# Reshaping a helical minibinder on a recombinase family protein

Third from the end of the target chain sits a phenylalanine, a large aromatic side chain that several binder residues share. The target is a recombinase family protein from Bacilli, and the binder is a 94-residue minibinder whose first two helices do most of the touching. The structures and outcomes described here are all computed predictions, not measurements, and experiments would be needed to confirm them. Both sequences follow.

Target sequence: MKIGYARVSTGLQNLDLQEDSLKSEGCQKIFTDKISGAKSKRPGLKNAIDFAREGGTIVVWQLDRLGRNMQDLITIVNLLNDRGISFYSIQENITMDKSSSTGQLMFHLFAAFAE

Starting design: NLRERLKRILEKVKKEMRKFAKELLERLRKGGGETKEDIEKEFEDTWKQAVRLIKFLFKLAFPDDEEEMEEEFNEFIEELKEVKKEFLEKLRKQ

The predicted pose of the binder on its target:
């Protein structure tokens, strides 16, 4: 089950591009967050993770949609891993999941940089 | 300091890549119908994916100095190629 996540600035045109790409990838449900100048909370991402459940896949347009700095990304990637949720980034063509040796390697590479 | 951190990260990444390579070689040895070419392709595809992830992580680490980022990234990848050479040599001996 592929669940899309989009994050947009207050600019309008960016959302359509992300949604189109997520739909083309087979995402049936897409959650979004808008930047309002204070981005301490991302309810769209939380909802996407809760909806995906174990065995699901979170899909983003680019890795920087998931997080903008190393610490933020590490926190989210660890959360996905702990819940058994896979991750796919379209532009980078990177998969992180527990079900394949390649996907497990990607999680471990991320963990190595986290330290 | 940064140089020591990068060396530690490199050694951890080498360890993980070697584990992956070992798993691939074991699949070939167990004889599941996969050829050497099948195993080599899976390694190469995974290598490309790893390089893309590492480059993204380097961009996050060096956000203000693209030239420094590229130098450190290239040096890191050159060191990591040791693992690829080891894998290809072991694959040839199978």
């Amino acid at each position: 089950m592929k669940i899309g996540y989009a994050r947009v600035s207050t600019g309008l045109q960016n959302l359509d591009l992300q949604e189109d790409s997520l739909k083309s990838e087979g995402c049936q449900k897409i959650f979004t967050d808008k930047i309002s100048g204070a981005k301490s909370k991302r309810p769209g991402l939380k909802n996407a993770i809760d909806f995906a459940r174990e065995g699901g896949t979170i899909v983003v347009w680019q890795l920087d949609r998931l997080g903008r700095n190393m610490q933020d990304l590490i926190t989210i990637v660890n959360l996905l891993n702990d819940r058994g949720i896979s991750f796919y980034s379209i532009q980078e063509n990177i998969t992180m999941d527990k079900s394949s040796s390649t996907g497990q390697l990607m999680f471990h590479l991320f963990a190595a940089f986290a330290e | 300091n940064l140089r020591e951190r990068l060396k530690r990260i490199l050694e951890k990444v080498k360890k993980e890549m070697r584990k992956f390579a070992k798993e691939l070689l074991e699949r070939l040895r167990k004889g599941g119908g996969e050829t050497k070419e099948d195993i080599e392709k899976e390694f190469e595809d995974t290598w490309k994916q790893a390089v893309r992830l590492i480059k993204f992580l380097f961009k996050l680490a060096f956000p203000d100095d693209e030239e420094e980022m590229e130098e450190e990234f290239n040096e890191f990848i050159e060191e990591l190629k040791e693992v690829k050479k080891e894998f290809l040599e072991k694959l040839r001996k199978q």

That phenylalanine is the target's Phe113. In the starting model it meets the binder's Ile9, Ile54, Leu57, Phe58 and Phe76. Nearby, the target's Met70, Leu105, Met106, Leu109 and Phe110 extend the greasy surface. Its rim is polar: Ser101 and Thr102, the strand Asn93 to Thr95, and the acidic Glu92 and Glu115.

Each trial is compared with the working design, the best version so far.

## 1. K12F and Q49N

With K12F on helix 1 and Q49N on helix 2, the design ranks worse, and the working design is unchanged. Lys12 packs on the target's Ala112 and forms a salt bridge with Glu115; Phe12 keeps Ala112 and adds His108 but cannot pair with the acid. Asn49 gives up Gln49's contacts with Ile94 and Met106, and swaps a hydrogen bond to the backbone of Thr95 for one to the backbone of Asn93. The lost charge pairing and shorter amide may both matter, but the trial cannot separate them.

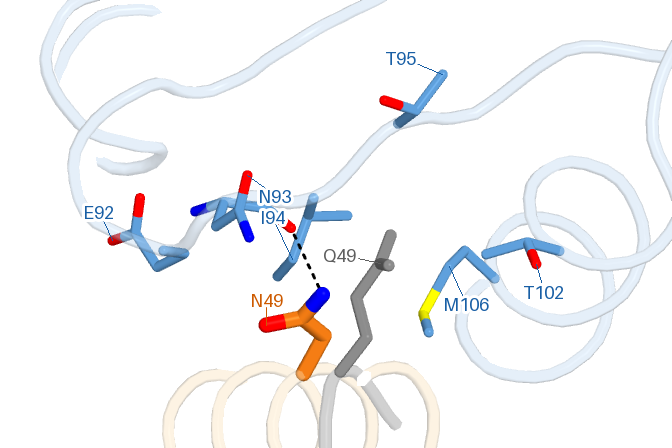
Q49N near the target's Asn93, Ile94, Thr95 and Met106, with the old side chain gray, the new one orange and the target's residues blue. The close-ups each come from a single predicted structure, whose polar contacts are dashed; only those that persist from model to model count as bonds in the text.

## 2. M17I, E42H, Q49V and F56W

The combination of M17I, E42H, Q49V and F56W is disfavored by the calculation and is not kept. Ile17 loses most of Met17's packing on the target's Leu105. His42 gains a hydrogen bond to Thr102, and Trp56 keeps Leu63 and Leu73 while reaching Glu92. Val49 still packs on Ile94 and Met106, but has no polar group to replace Gln49's hydrogen bond to the Thr95 backbone. That loss is one plausible cause among four changes.

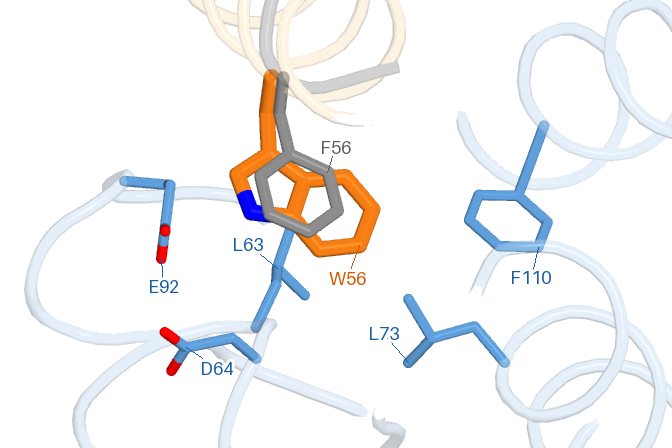
F56W beside the target's Leu63, Asp64, Leu73 and Glu92.

## 3. K12R and F76V

Carrying K12R and F76V, the design ranks better and becomes the new working design. Arg12 preserves both the packing on the target's Ala112 and the salt bridge with Glu115, as expected when one positive side chain replaces another. On helix 3, Val76 no longer holds Phe113. Elsewhere, Arg5 gains a hydrogen bond to the backbone of Phe113, and Ile54 now packs on Leu109. The contacts do not show which replacement helps.

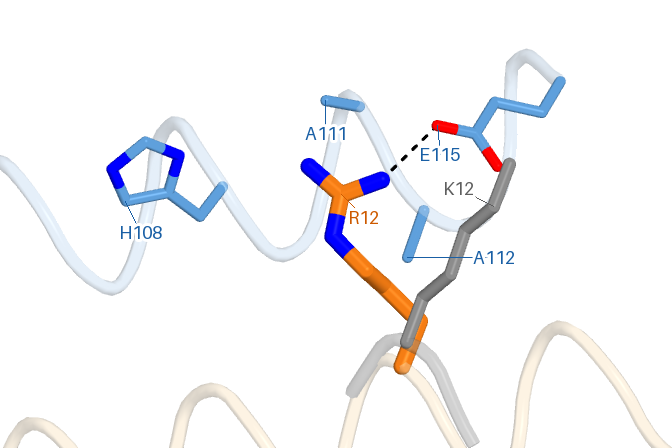
K12R near the target's His108, Ala112 and Glu115.

## 4. E16A, Q49K, L53I and I54M

Predicted binding is weaker with E16A, Q49K, L53I and I54M together, so none is carried forward. Ala16 still packs on the target's His108, and Ile53 loses only Met96 from Leu53's set. Met54 drops Phe113. The largest change is at position 49, where lysine makes only glancing contact with Asn93 and Met106, without the hydrogen bond to the Thr95 backbone. A charged chain may fit poorly there, though the others could contribute.

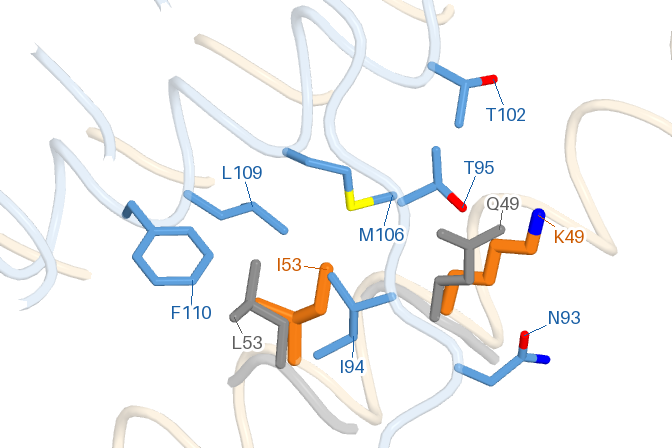
L53I and Q49K around the target's Ile94, Thr95, Met106 and Phe110.

## 5. L53E and F58D

L53E and F58D make the modelled interface deteriorate sharply, and the working design stands. Glu53 remains against the target's Ile94, Met106, Leu109 and Phe110, while Asp58 keeps only slight contact with Phe113. The likely problem is chemical: both replacements set a negative charge against nonpolar side chains that cannot compensate it. How the damage divides between them is unknown.

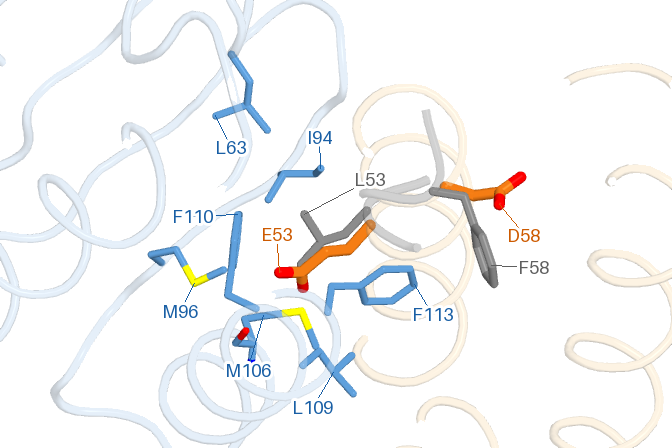
L53E and F58D near the target's Ile94, Met106, Phe110 and Phe113.

## 6. K30R

K30R leaves the ranking essentially level, and the working design is retained. Neither Lys30 nor Arg30, at the far end of helix 1, has a steady contact with the target. The positive charge is also conserved, so a negligible effect is unsurprising.

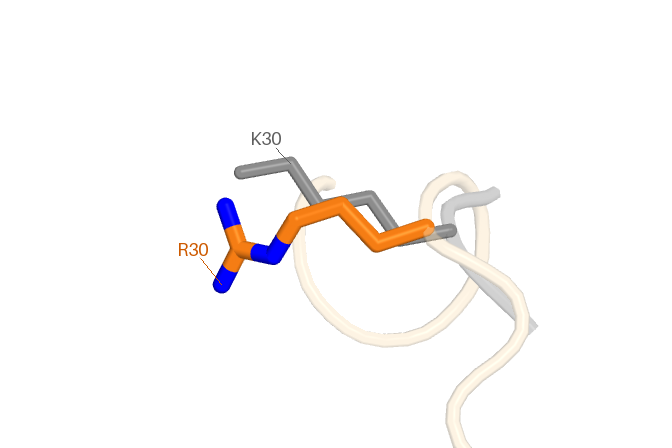
K30R, with no target residue close enough to be drawn.

## 7. E23S and L53F

E23S with L53F scores about even with the working design, which is kept. Ser23 loses Glu23's hydrogen bond to the target's Ser101. Phe53 still packs on Ile94, Met96, Met106 and Phe110, exchanging Leu109 for Leu63. Phenylalanine is nonpolar like the leucine it replaces, which may be why the pair is tolerated, although opposing small effects could also cancel.

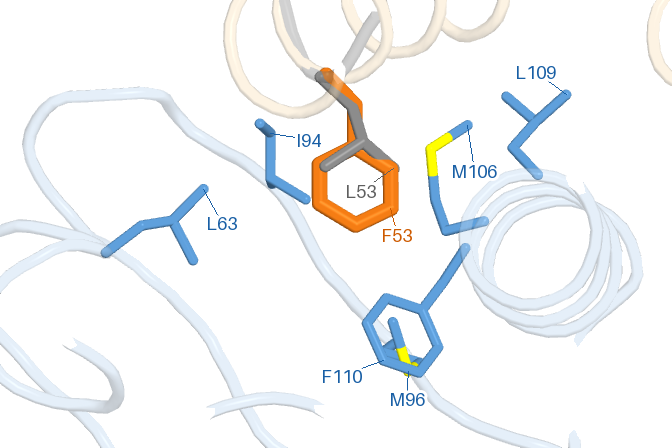
L53F among the target's Leu63, Ile94, Met106 and Phe110.

## 8. F20K, A50K, L53V and L60V

Bearing F20K, A50K, L53V and L60V, the design is far inferior by the score and is dropped. Before the change, Phe20 packs on the target's Ser101 and Leu105, Leu53 on the patch around Met106 and Phe110, and Leu60 on Asn69, Met70 and Leu73; Ala50 lies close to Met106 and Leu109. Afterward the model cannot place the binder reliably, so its new contacts cannot be read. Two added lysines and two trimmed leucines would plausibly weaken a greasy interface, but no single replacement can be blamed.

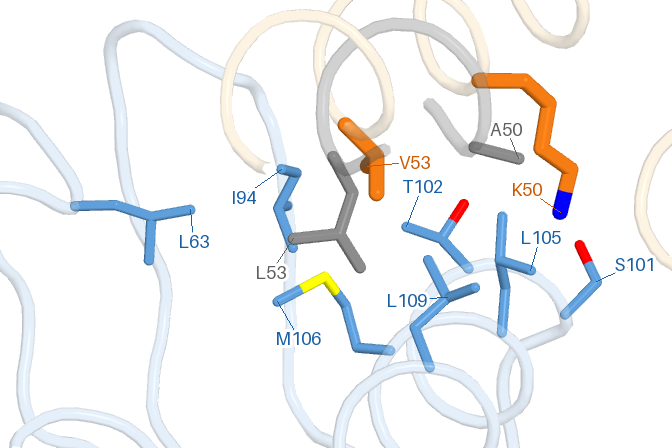
L53V and A50K near the target's Ile94, Leu105, Met106 and Leu109.

## 9. I9R and Q49E

I9R and Q49E together rank worse, leaving the working design in place. Arg9 still packs on the target's Phe113 and adds a hydrogen bond to its backbone, but Arg5 loses its own bond there. Glu49 retains Ile94, Met106 and the hydrogen bond to the Thr95 backbone, losing Asn93. Since most contacts survive, the added charges are a possible cause, not a demonstrated one.

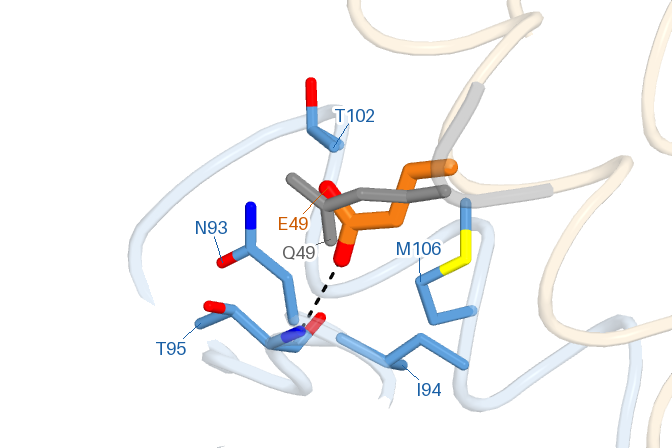
Q49E beside the target's Asn93, Ile94, Thr95 and Met106.

## 10. M17V, F20N, T46S and A61L

The set M17V, F20N, T46S and A61L is favored by the calculation, and all four enter the working design. Val17 only grazes the target's Leu105, whereas Asn20 still packs on it. Ser46 keeps Thr46's packing and hydrogen bond to Thr102. Leu61 packs on Met70 and Phe113, which Ala61 hardly reaches. That extra nonpolar bulk is a reasonable explanation, but the four changes are not separated.

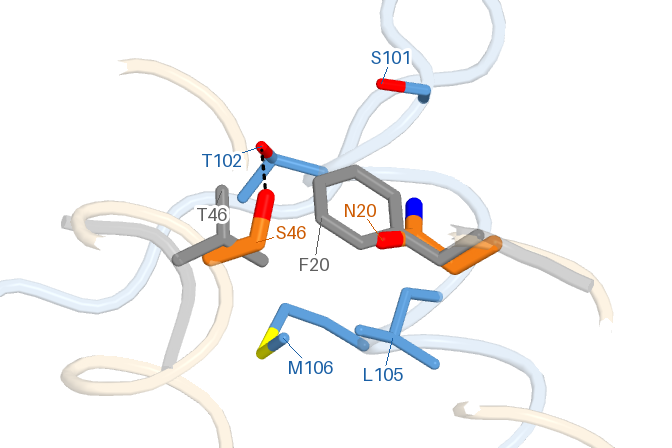
T46S and F20N near the target's Ser101, Thr102 and Leu105.

## 11. R52E and L57I

Predicted binding is much weaker with R52E and L57I, and neither is adopted. Arg52 packs on the target's acidic Glu92; Glu52 shifts to Ile94. Ile57 keeps all of Leu57's partners: Met70, Phe110 and Phe113. The charge reversal beside an acid is therefore the more obvious suspect, though L57I is not cleared.

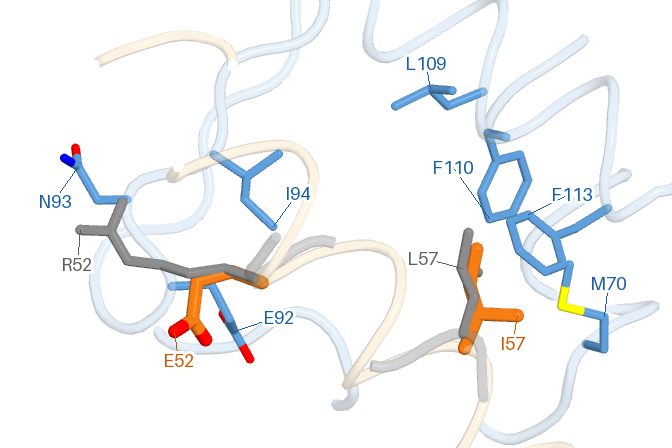
L57I and R52E around the target's Met70, Glu92, Ile94 and Phe113.

## 12. R8E, I9R, E42R and Q49N

R8E, I9R, E42R and Q49N together rank far worse, and the working design remains. Glu8 loses Arg8's light contact with the target's Glu115, and Arg42 loses Glu42's hydrogen bond to Ser101. Arg9 holds Phe113 by packing and a hydrogen bond to its backbone. This time Asn49 keeps the bond to the Thr95 backbone. Placing a negative charge near Glu115 may hurt, but four replacements share the result.

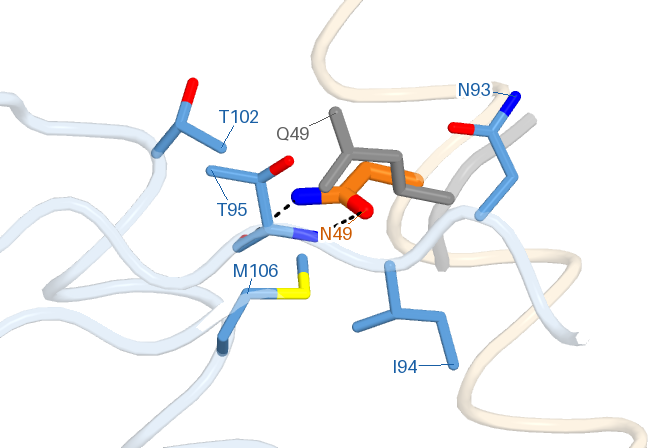
Q49N near the target's Asn93, Ile94, Thr95 and Met106.

## 13. E23V

E23V produces no meaningful change by the score, so the working design stays. Glu23 and Val23 alike make only marginal contact with the target's Ser101. With so little interaction on either side, side-chain polarity appears to count for little here.

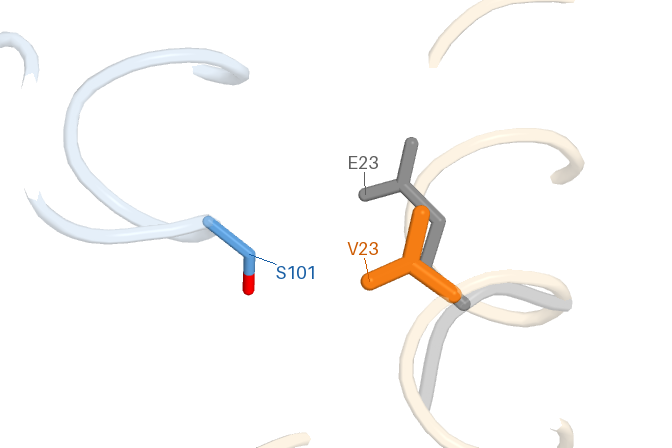
E23V near the target's Ser101.

## 14. L57E and L60Y

With L57E and L60Y, the modelled interface is worse, and both are left out. Glu57 keeps the target's Met70 and Phe113 but loses Phe110. Tyr60 trades Met70 for Asn69, and Phe58 no longer packs on Phe113. A negative charge amid these nonpolar residues is probably unfavorable, though L60Y may add to the loss.

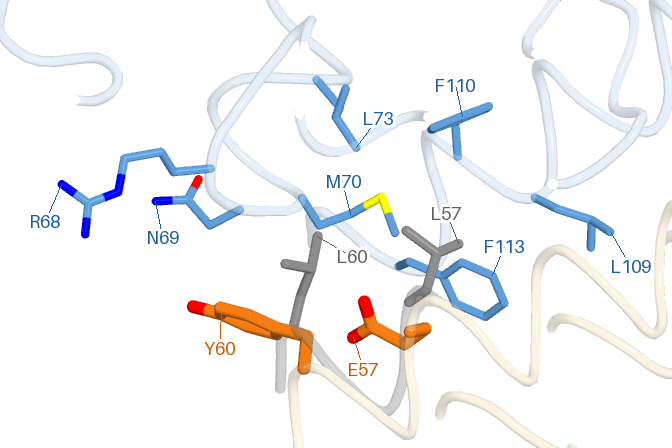
L57E and L60Y near the target's Asn69, Met70, Phe110 and Phe113.

## 15. F58I

F58I is neither clearly better nor clearly worse, and the working design is not altered. Ile58 packs on the target's Phe113 just as Phe58 does, and Ile54 joins it there. A nonpolar side chain seems sufficient at this position; aromaticity is not evidently required.

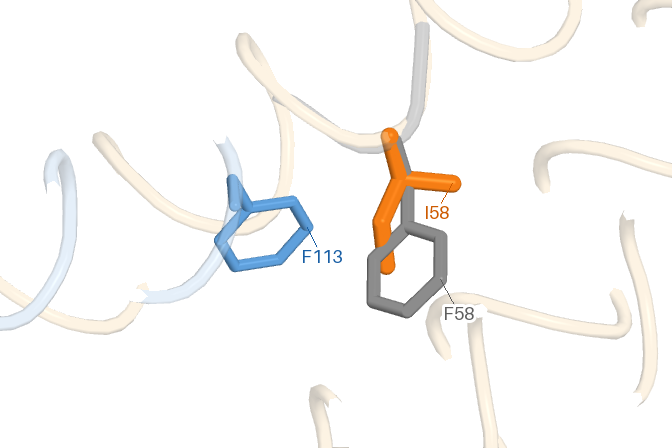
F58I against the target's Phe113.

## 16. E16A

E16A alone ranks better and is carried into the working design. Glu16 packs on the target's His108, whereas Ala16 only brushes Leu105, His108 and Leu109. Arg12 gains a hydrogen bond to the backbone of Ala112, and Arg5 packs on Glu115. Removing a charge beside two leucines may help. The same replacement in trial 4 came with three others, so that poorer result does not contradict this one.

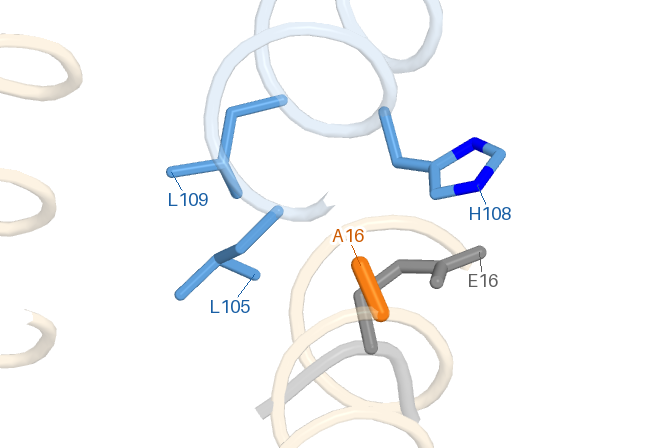
E16A near the target's Leu105, His108 and Leu109.

## 17. F56Y

F56Y is on a par with the working design, which therefore keeps Phe56. Tyr56 still packs on the target's Leu63 and gains a hydrogen bond to the backbone of Asp64, but gives up packing on Leu73. The polar gain and nonpolar loss may roughly offset each other.

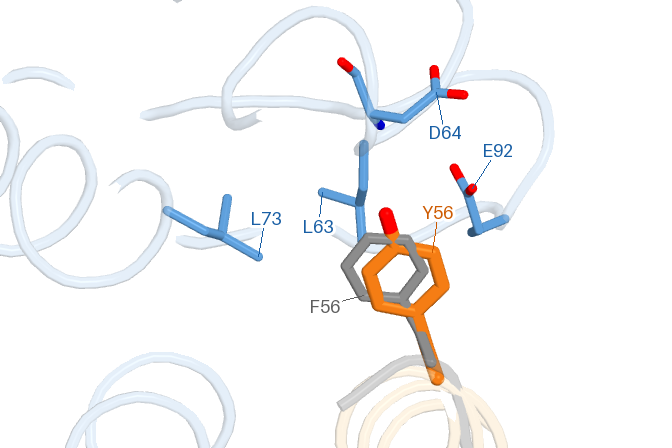
F56Y beside the target's Leu63, Asp64 and Leu73.

## The final design and what the target wants

The best design overall is the one from trial 16. It ranks far better than the start and carries K12R, E16A, M17V, F20N, T46S, A61L and F76V.

Final design: NLRERLKRILERVKKAVRKNAKELLERLRKGGGETKEDIEKEFEDSWKQAVRLIKFLFKLLFPDDEEEMEEEFNEVIEELKEVKKEFLEKLRKQ

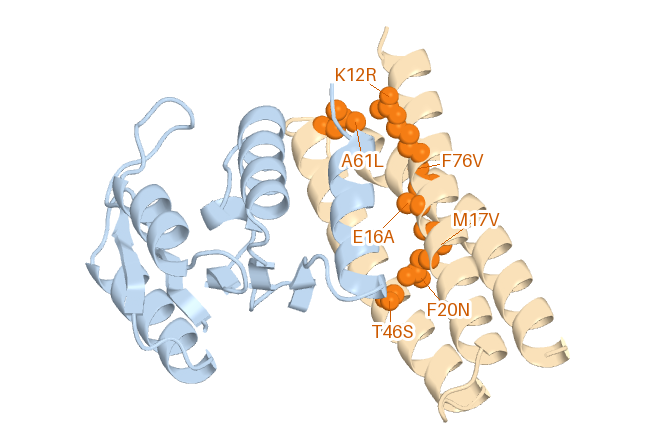
The whole final complex, target pale blue and binder pale orange, with the side chains that differ from the start as orange spheres.

The predictions favor a nonpolar core on helix 2. The binder's Leu53, Leu57 and Phe58 cover the target's Ile94, Met106, Leu109, Phe110, Met70 and Phe113. Acids at these positions appear only in losing trials, while phenylalanine at 53 and isoleucine at 58 are tolerated. Position 56 accepts phenylalanine or tyrosine against Leu63, and Leu61 adds cover over Met70.

Around that core, polar residues have specific work. Gln49 bonds to the backbone of Thr95, and every replacement tried there belongs to a losing combination, so keeping it is prudent though unproven. Ser46 serves Thr102, and Asn20 bonds to Ser101 while packing on Leu105. Positive charge suits position 52, near Glu92, and position 12, near Ala112 and Glu115. At position 16, small and uncharged is predicted to be better than acidic.

The things to avoid are charges facing the greasy patch and acids facing Glu92 or Glu115. Positions 23 and 30 offer little leverage. Because many replacements were tested in groups, the single-change results at 16, 23, 30, 56 and 58 are the firmest guides, and even these remain predictions.